Shaping a nanobody against RecX

A surface rich in lysine and arginine poses a chemical problem: its charges are comfortable in water, and a binder must compensate for any it buries while also fitting the nonpolar groups between them. Such was this largely helical site on the regulatory protein RecX from an Omnitrophica bacterium. All structures and binding effects here were computed, and experiments might disagree.

Target sequence: MGDELKKAKNLAFRLLKYRDRSERELVNRLRKKKVSKEVIEKVIAELKSLSLLDDRKFAKSWIQERIRRGYGLLKIKAELKEKGIDQDLLKDLLENLNKDEWVLPQIRELAQKRIKKYNKIDLNVKRKVLSYLARRGFPYEKVIRVLKEL

Starting nanobody: QVQLVESGGGLVQPGGSLRLSCAASGSIFSNTLRGWYRQAPGKQRELVAHIFSDGDADYADSVKGRFTISRDNAKNTVYLQMNSLKPEDTAVYYCNELRPAQDVDDAEDYGVYESWGQGTQVTVSS

Structure prediction before any mutation:
């Protein structure tokens, strides 16, 4: 019993050493290691009391990193839902990502960077860029608007 | 699933005209990018023209001034009016549709889906 708790804590600290994690993510990793529900609850409570596990902090870091890697709102939202971030927190943190003044310049920069992979711009290149950015989670209608300007 | 059906292909003499039609049925979406591709024997499939949902259109340089794409959203049909046809326009013509994966009520689905018709032969020969 106490041995299981110590081993579970050590695993949790190793996981957090590499990056922030959501509560659901950490619970799932401990479950895969067959850690009992009672021990998982104790580990989670202790990590929260130490401010080492915080879904808001995790989500903010995740959003920053995904934006830097060129991902859009729809993909980031889907990823955070998968990691157990609650709806109110998602709404709060993602509010600005759909605003045109922020997202259209980002789409334009990424589209122009992607287009440079081709020797010239033609109809087929624009369609390839549309598919690329839509799959990275940018809203289809906003990508279309940018591509019509180019 | 959307089903795209081309019609209007055939044999025509150089300088002639044909009008291709592409009717969509099944799962219909309003915000689509519809287009025509063609593939000549031994060549890669190429985009000839596409048309946005608002009617704005773009054309390949090889067909500008000769081909006109249009759409009738009420009939879910896209047309390609081909004038001043040349032997080099001989190809199988395919209609195509890109649509958002997003459901209006489900923002968790993203990306695009692409659908193709079966193709219609256009032959320009004297």
């Amino acid at each position: 019993m106490g041995d299981e708790l110590k081993k579970a804590k050590n695993l949790a600290f190793r996981l957090l050493k590499y990056r922030d994690r959501s509560e659901r993510e950490l619970v799932n990793r401990l479950r895969k290691k067959k850690v009992s529900k009672e021990v998982i609850e104790k580990v989670i409570a202790e990590l929260k009391s130490l401010s080492l596990l915080d879904d808001r902090k995790f989500a903010k870091s995740w959003i920053q990193e995904r934006i830097r890697r060129g991902y859009g709102l729809l993909k980031i939202k889907a990823e955070l839902k998968e990691k157990g971030i609650d709806q109110d927190l998602l709404k709060d943190l993602l509010e600005n990502l759909n605003k045109d003044e922020w997202v259209l310049p980002q789409i334009r920069e990424l589209a122009q960077k992607r287009i440079k992979k081709y020797n010239k711009i033609d109809l087929n290149v624009k369609r390839k860029v549309l598919s690329y950015l839509a799959r990275r989670g940018f809203p289809y209608e906003k990508v279309i608007r940018v591509l019509k300007e180019l | 699933q959307v089903q795209l059906v081309e019609s209007g292909g055939g044999l025509v003499q150089p300088g002639g005209s044909l009008r291709l039609s592409c009717a969509a049925s099944g799962s219909i979406f309003s915000n689509t990018l519809r287009g025509w591709y063609r593939q000549a024997p031994g060549k890669q499939r190429e985009l000839v023209a596409h048309i946005f949902s608002d009617g704005d259109a773009d054309y390949a340089d090889s067909v500008k001034g000769r081909f006109t794409i249009s759409r009738d959203n009420a009939k879910n049909t896209v047309y390609l009016q081909m004038n001043s046809l040349k032997p080099e326009d001989t190809a199988v013509y395919y209609c195509n549709e890109l649509r958002p994966a997003q459901d209006v009520d489900d923002a968790e689905d993203y990306g695009v889906y692409e659908s193709w018709g079966q193709g219609t032969q256009v032959t320009v020969s004297s």

Numbering runs sequentially along each chain, not by an antibody scheme. Every change was in the nanobody's binding loops, CDR1 to CDR3, and RecX residues are labelled "target". Each round modified the incumbent, the best design so far, and was compared with it.

Round 1. T32Y changed a CDR1 residue that grazed target Y140, and D54K reversed a CDR2 charge paired with target K148. The variant was predicted to bind much more weakly. Y32 leaned on target Y140, but N31 lost that contact and the salt bridge vanished. Placing lysine beside lysine probably contributed.

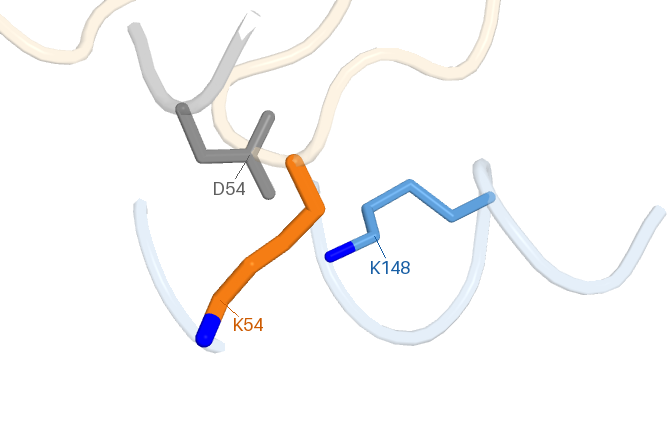
D54K near target K148, with the old side chain gray, the new one orange and target residues blue. Here and below, any dashes link polar atoms that lie close in one sampled model; the discussion ignores those that don't recur across predictions.

Round 2. N31T, T32I and L33D in CDR1 accompanied R99F in CDR3. N31 had rested on target Y140; the others brushed it, L33 also skimming target L130. The predicted effect was strongly negative. No reliable pose emerged, leaving the cause uncertain, though aspartate seemed ill suited to a leucine neighbor.

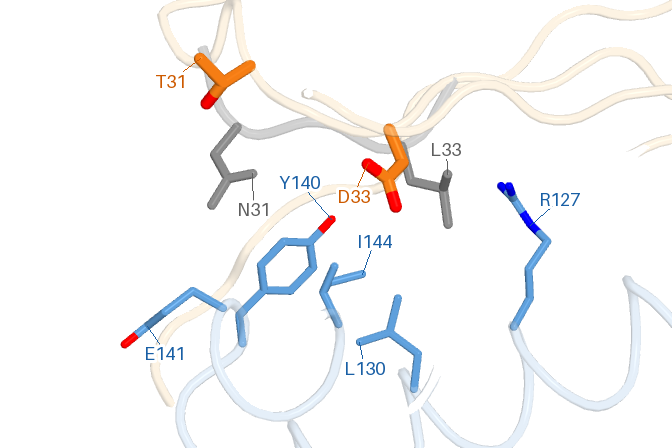
L33D and N31T overlaid on the earlier pose, with target R127, L130, Y140, E141 and I144.

Round 3. In CDR3, P100F replaced a proline lying against target Y140, and A107D an alanine just reaching target L74 and K77. The pair was predicted to stabilize the complex and became the incumbent. F100 spanned target L130, A134 and Y140, while D107 found no lasting partner. L33 and F52 also settled onto target L130, and the T32 backbone hydrogen-bonded to target Y140. A fuller hydrophobic cluster plausibly outweighed losses that included the salt bridge from D56 to target K148.

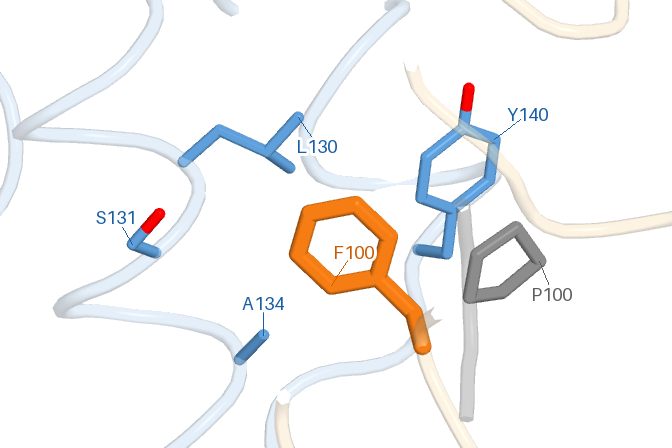
P100F among target L130, S131, A134 and Y140.

Round 4. F52H and D56P altered CDR2 contacts with target L130/I144 and K148, respectively. In CDR3, V104L and D105E replaced residues that both engaged target K77 and K81. This design was predicted to bind worse. H52 hydrogen-bonded to target Y140 but left L130, P56 disengaged, and E105 lacked its predecessor's salt bridges. L104 added target L74, apparently too little compensation.

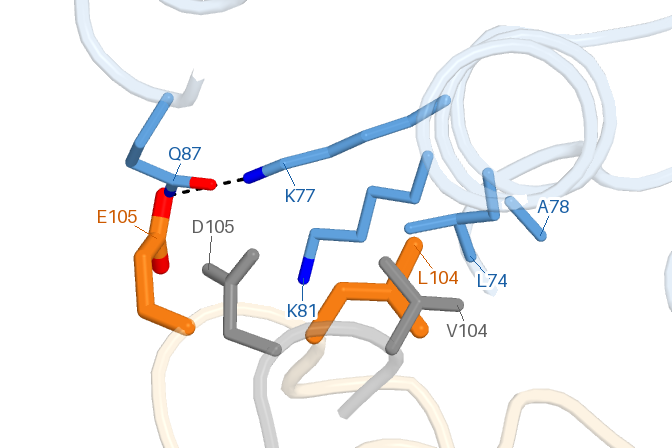
V104L and D105E with target L74, K77, A78, K81 and Q87.

Round 5. L98A shortened a CDR3 side chain lying along target R127, while F100Y added a hydroxyl to the ring facing target L130, A134 and Y140. Together they were predicted to be very harmful. The model could not place the nanobody with confidence; lost packing or a buried hydroxyl might have been responsible.

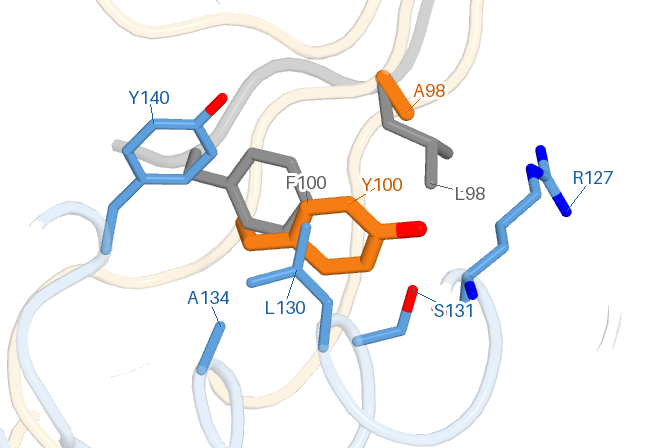
F100Y and L98A superposed on the earlier pose, with target R127, L130, S131, A134 and Y140.

Round 6. L33E put an acid where CDR1 touched target R127 and L130, and Y59R changed a CDR2 residue at the fringe of target L123. Weaker binding was predicted. E33 formed a salt bridge with target R127 but abandoned L130, and the T32 and S53 backbones lost their hydrogen bonds to target Y140. R59 stayed peripheral. The ion pair seemingly could not repay the disturbed packing.

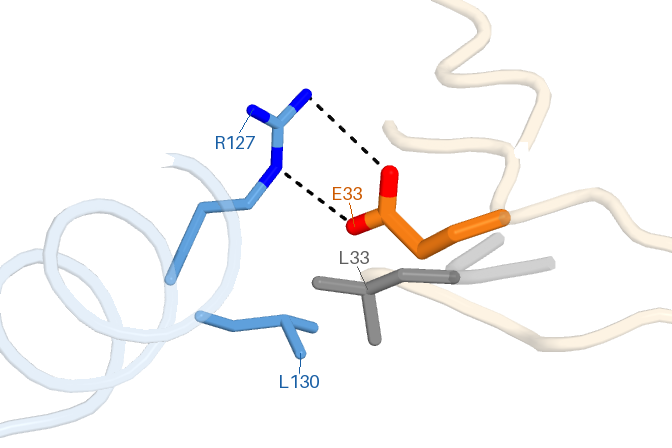
L33E beside target R127 and L130.

Round 7. S53F, D54N and D58P replaced CDR2 residues that bonded to target Y140, K148 and K126, respectively; V112L enlarged a CDR3 contact with target A134 and R135. The set was predicted to destabilize the complex severely. Its pose was unresolved, though removing acids that paired with lysines was a plausible cost.

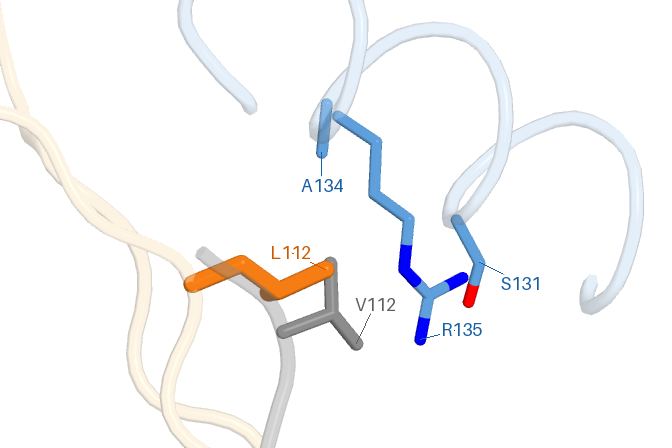
V112L near target S131, A134 and R135.

Round 8. L98M and F100L revisited the CDR3 positions against target R127 and the L130/A134/Y140 patch. Predicted binding was far worse. M98 kept its partner, but L100 reached only target Y140, and L33 slipped off target L130. Leucine was probably too small to span the patch.

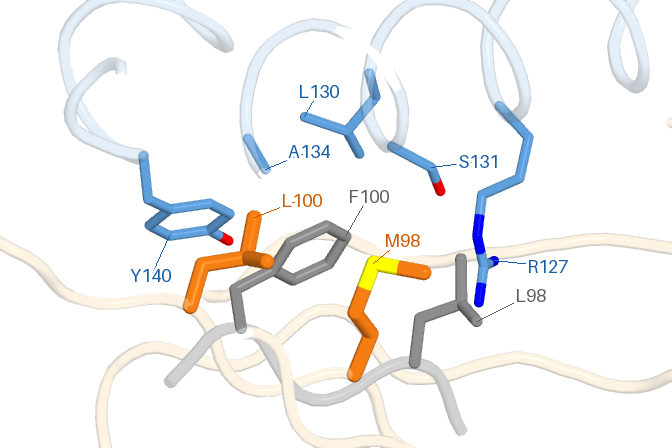
F100L and L98M with target R127, L130, S131, A134 and Y140.

Round 9. H50S and D56N changed CDR2 residues touching target L123 and K148. In CDR3, D105S removed an acid paired with target K77 and K81, and Y110H replaced a ring that hydrogen-bonded to target K75 and lay against A78 and G137. The predicted effect was negative. S50 and N56 made only glancing contact and S105 nothing steady. H110 traded the hydrogen bond for one to the target R135 backbone. Several losses may have added up.

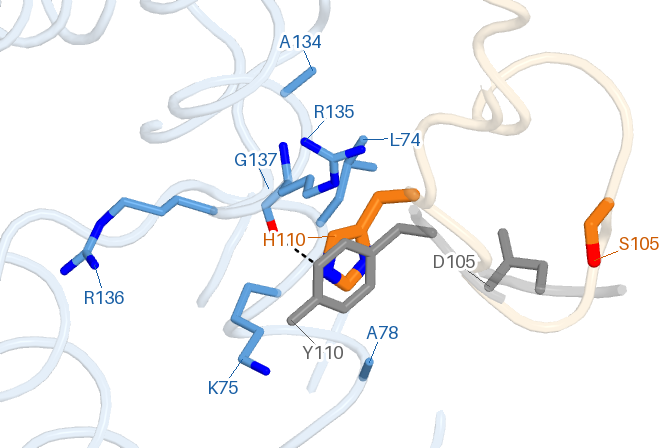
Y110H and D105S with target L74, K75, A78, R135 and G137.

Round 10. F52W and F100R replaced the CDR2 and CDR3 rings sharing target L130; D54W and D58G removed CDR2 acids paired with target K148 and K126. The result was predicted to bind far more weakly. The pose shifted, both tryptophans found packing, and R100 paired with target E141. Yet the lysine salt bridges were gone and position 100 had left target L130 and A134, suggesting that extra bulk could not replace matched chemistry.

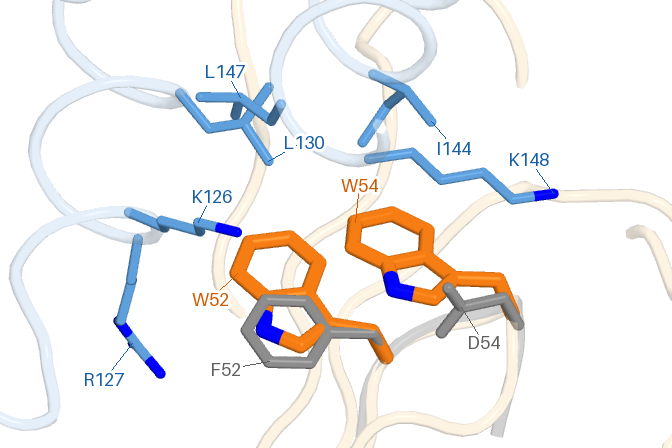
F52W and D54W, the old binder overlaid on the new pose, with target K126, R127, L130, I144, L147 and K148.

Round 11. D54Y and D58F put rings in place of the same acids. Y59D, marginal to target L123, and V112Y, against target A134 and R135, came with them. The combination was predicted to be highly harmful. No trustworthy arrangement was found; forfeited salt bridges or crowding could have explained it.

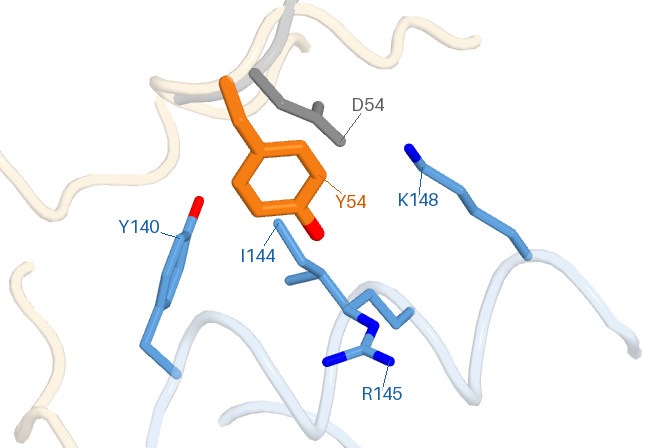
D54Y laid onto the earlier pose, with target Y140, I144, R145 and K148.

Round 12. S30R in CDR1 joined D103G, V104I and E108D in CDR3. Of the old residues, only V104 had steady contacts, with target K77 and, through a backbone hydrogen bond, K81. This variant was predicted to bind more tightly and took over as incumbent. D108 lay against target A78 and formed a salt bridge with K81, while R30, G103 and I104 had no persistent partners. The shorter acid, perhaps aided by glycine's flexibility, may have seated the loop better, but no change was tested alone.

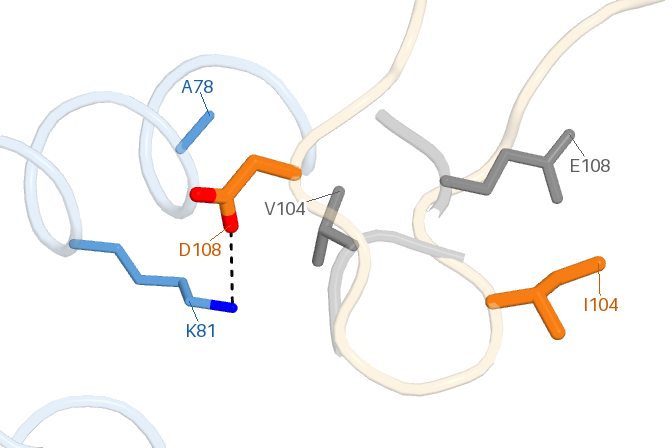
V104I and E108D, the old binder superposed on the new pose, with target A78 and K81.

Round 13. S53T changed a CDR2 serine hydrogen-bonded to target Y140. In CDR3, N96E and L98P altered contacts with target R127, and Y110F removed the hydroxyl from a ring hydrogen-bonded to target K75. A large negative effect was predicted. With the binding geometry uncertain, proline's backbone constraint and lost hydrogen bonds remained only suspects.

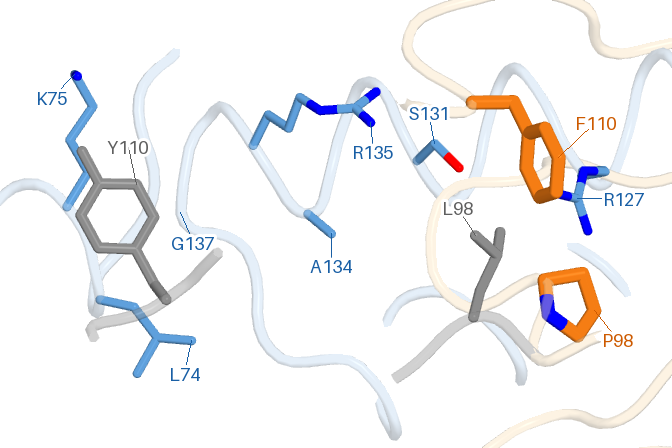
Y110F and L98P overlaid on the earlier pose, with target L74, K75, R127, R135 and G137.

Round 14. In CDR2, D54Y replaced the acid touching target I144 and paired with K148, while Y59P changed a residue barely reaching target L123. They were predicted to destabilize the complex greatly. Y54 retained only target I144, and S53 lost packing and a backbone hydrogen bond with target Y140. D56 took up a salt bridge to target K148, apparently an inadequate substitute, although proline may also have distorted the loop.

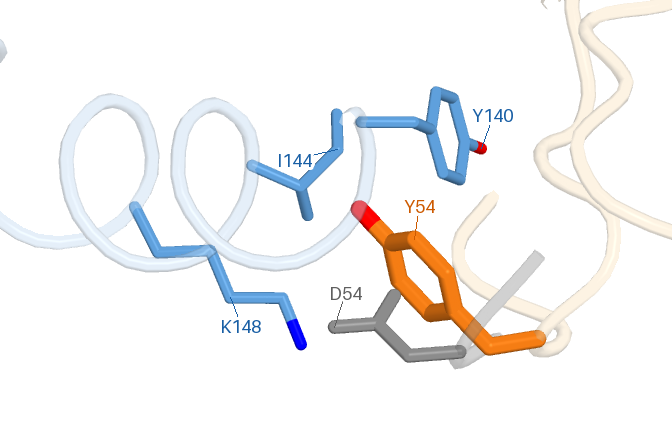
D54Y with target Y140, I144 and K148.

Round 15. N31P and L33N changed CDR1 residues resting on target Y140 and on target R127 and L130, respectively. The nanobody was predicted to bind much worse, and no dependable pose was obtained. As with aspartate and glutamate, a polar residue at 33 may have weakened the hydrophobic cluster.

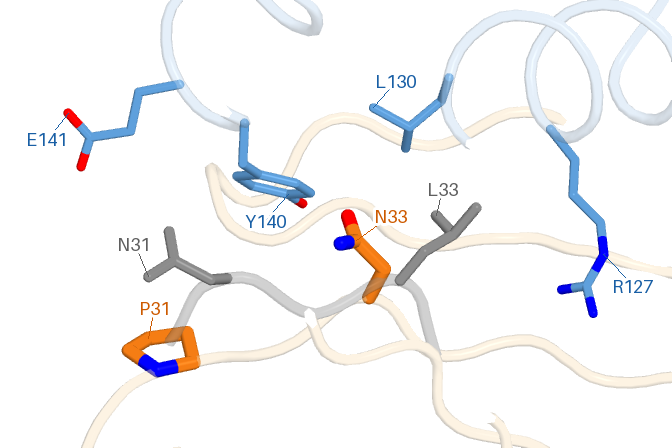
L33N and N31P laid onto the earlier pose, with target R127, L130, Y140 and E141.

Round 16. In CDR3, Y110I replaced the ring nestled among target L74, K75, A78, R135 and G137, and V112K a valine against target R135. The predicted effect was sharply negative. Neither newcomer held a contact, and the nanobody shifted. Isoleucine probably could not cover the ring's footprint, and lysine may have been repelled by the arginine.

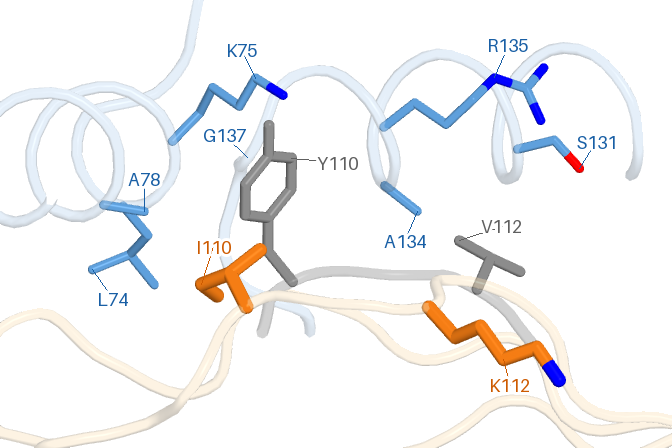
Y110I and V112K with target L74, K75, A78, A134, R135 and G137.

Round 17. D56N neutralized a CDR2 residue against target K148, and L98M replaced the CDR3 leucine against target R127. The pair was predicted to be harmless but no improvement, so the incumbent stayed. Both contacts survived, although framework Y37 stopped packing against target R127. This tolerance pointed to F100L as the likelier liability in round 8.

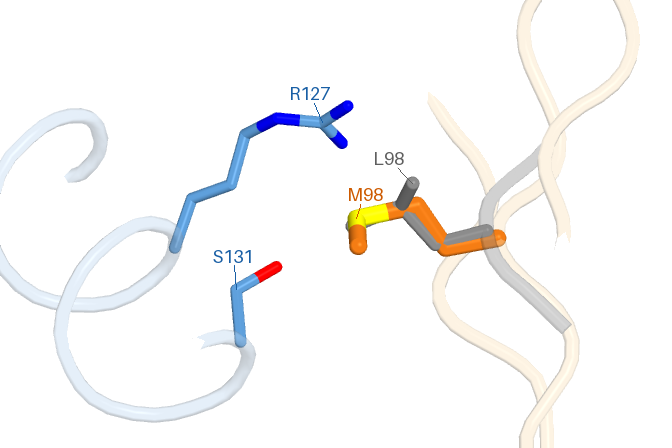
L98M near target R127 and S131.

The best design came from round 12, carried S30R, P100F, D103G, V104I, A107D and E108D, and was predicted to bind far more tightly than the start, with a confidently modelled interface.

Final nanobody: QVQLVESGGGLVQPGGSLRLSCAASGSIFRNTLRGWYRQAPGKQRELVAHIFSDGDADYADSVKGRFTISRDNAKNTVYLQMNSLKPEDTAVYYCNELRFAQGIDDDDDYGVYESWGQGTQVTVSS

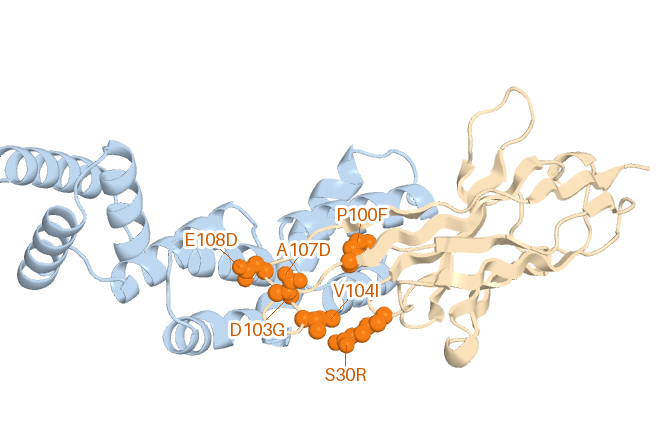
The final complex, target pale blue and binder pale orange, with side chains differing from the start as orange spheres.

The predictions favored a hydrophobic center ringed by acids, though grouped changes left individual contributions uncertain. At the center, F100, L33 and F52 shared target L130, with Y140 held by F100 and by hydrogen bonds from S53 and the T32 backbone. Target R127 took hydrogen bonds from Y37 and N96, a salt bridge from E114, and packing from leucine or methionine at 98. Y110 supplied a broad ring and a hydrogen bond near target K75, with small, nonpolar V112 against target R135.

Around the rim, D54, D58, D61 and D108 paired with target K148, K126, K120 and K81, respectively, whereas the charge at 56 appeared dispensable. The predictions argued against polar residues at 33, replacing F100 or Y110, introducing prolines into these loops, and trading the acids at 54 and 58 for bulk or giving 54 a positive charge.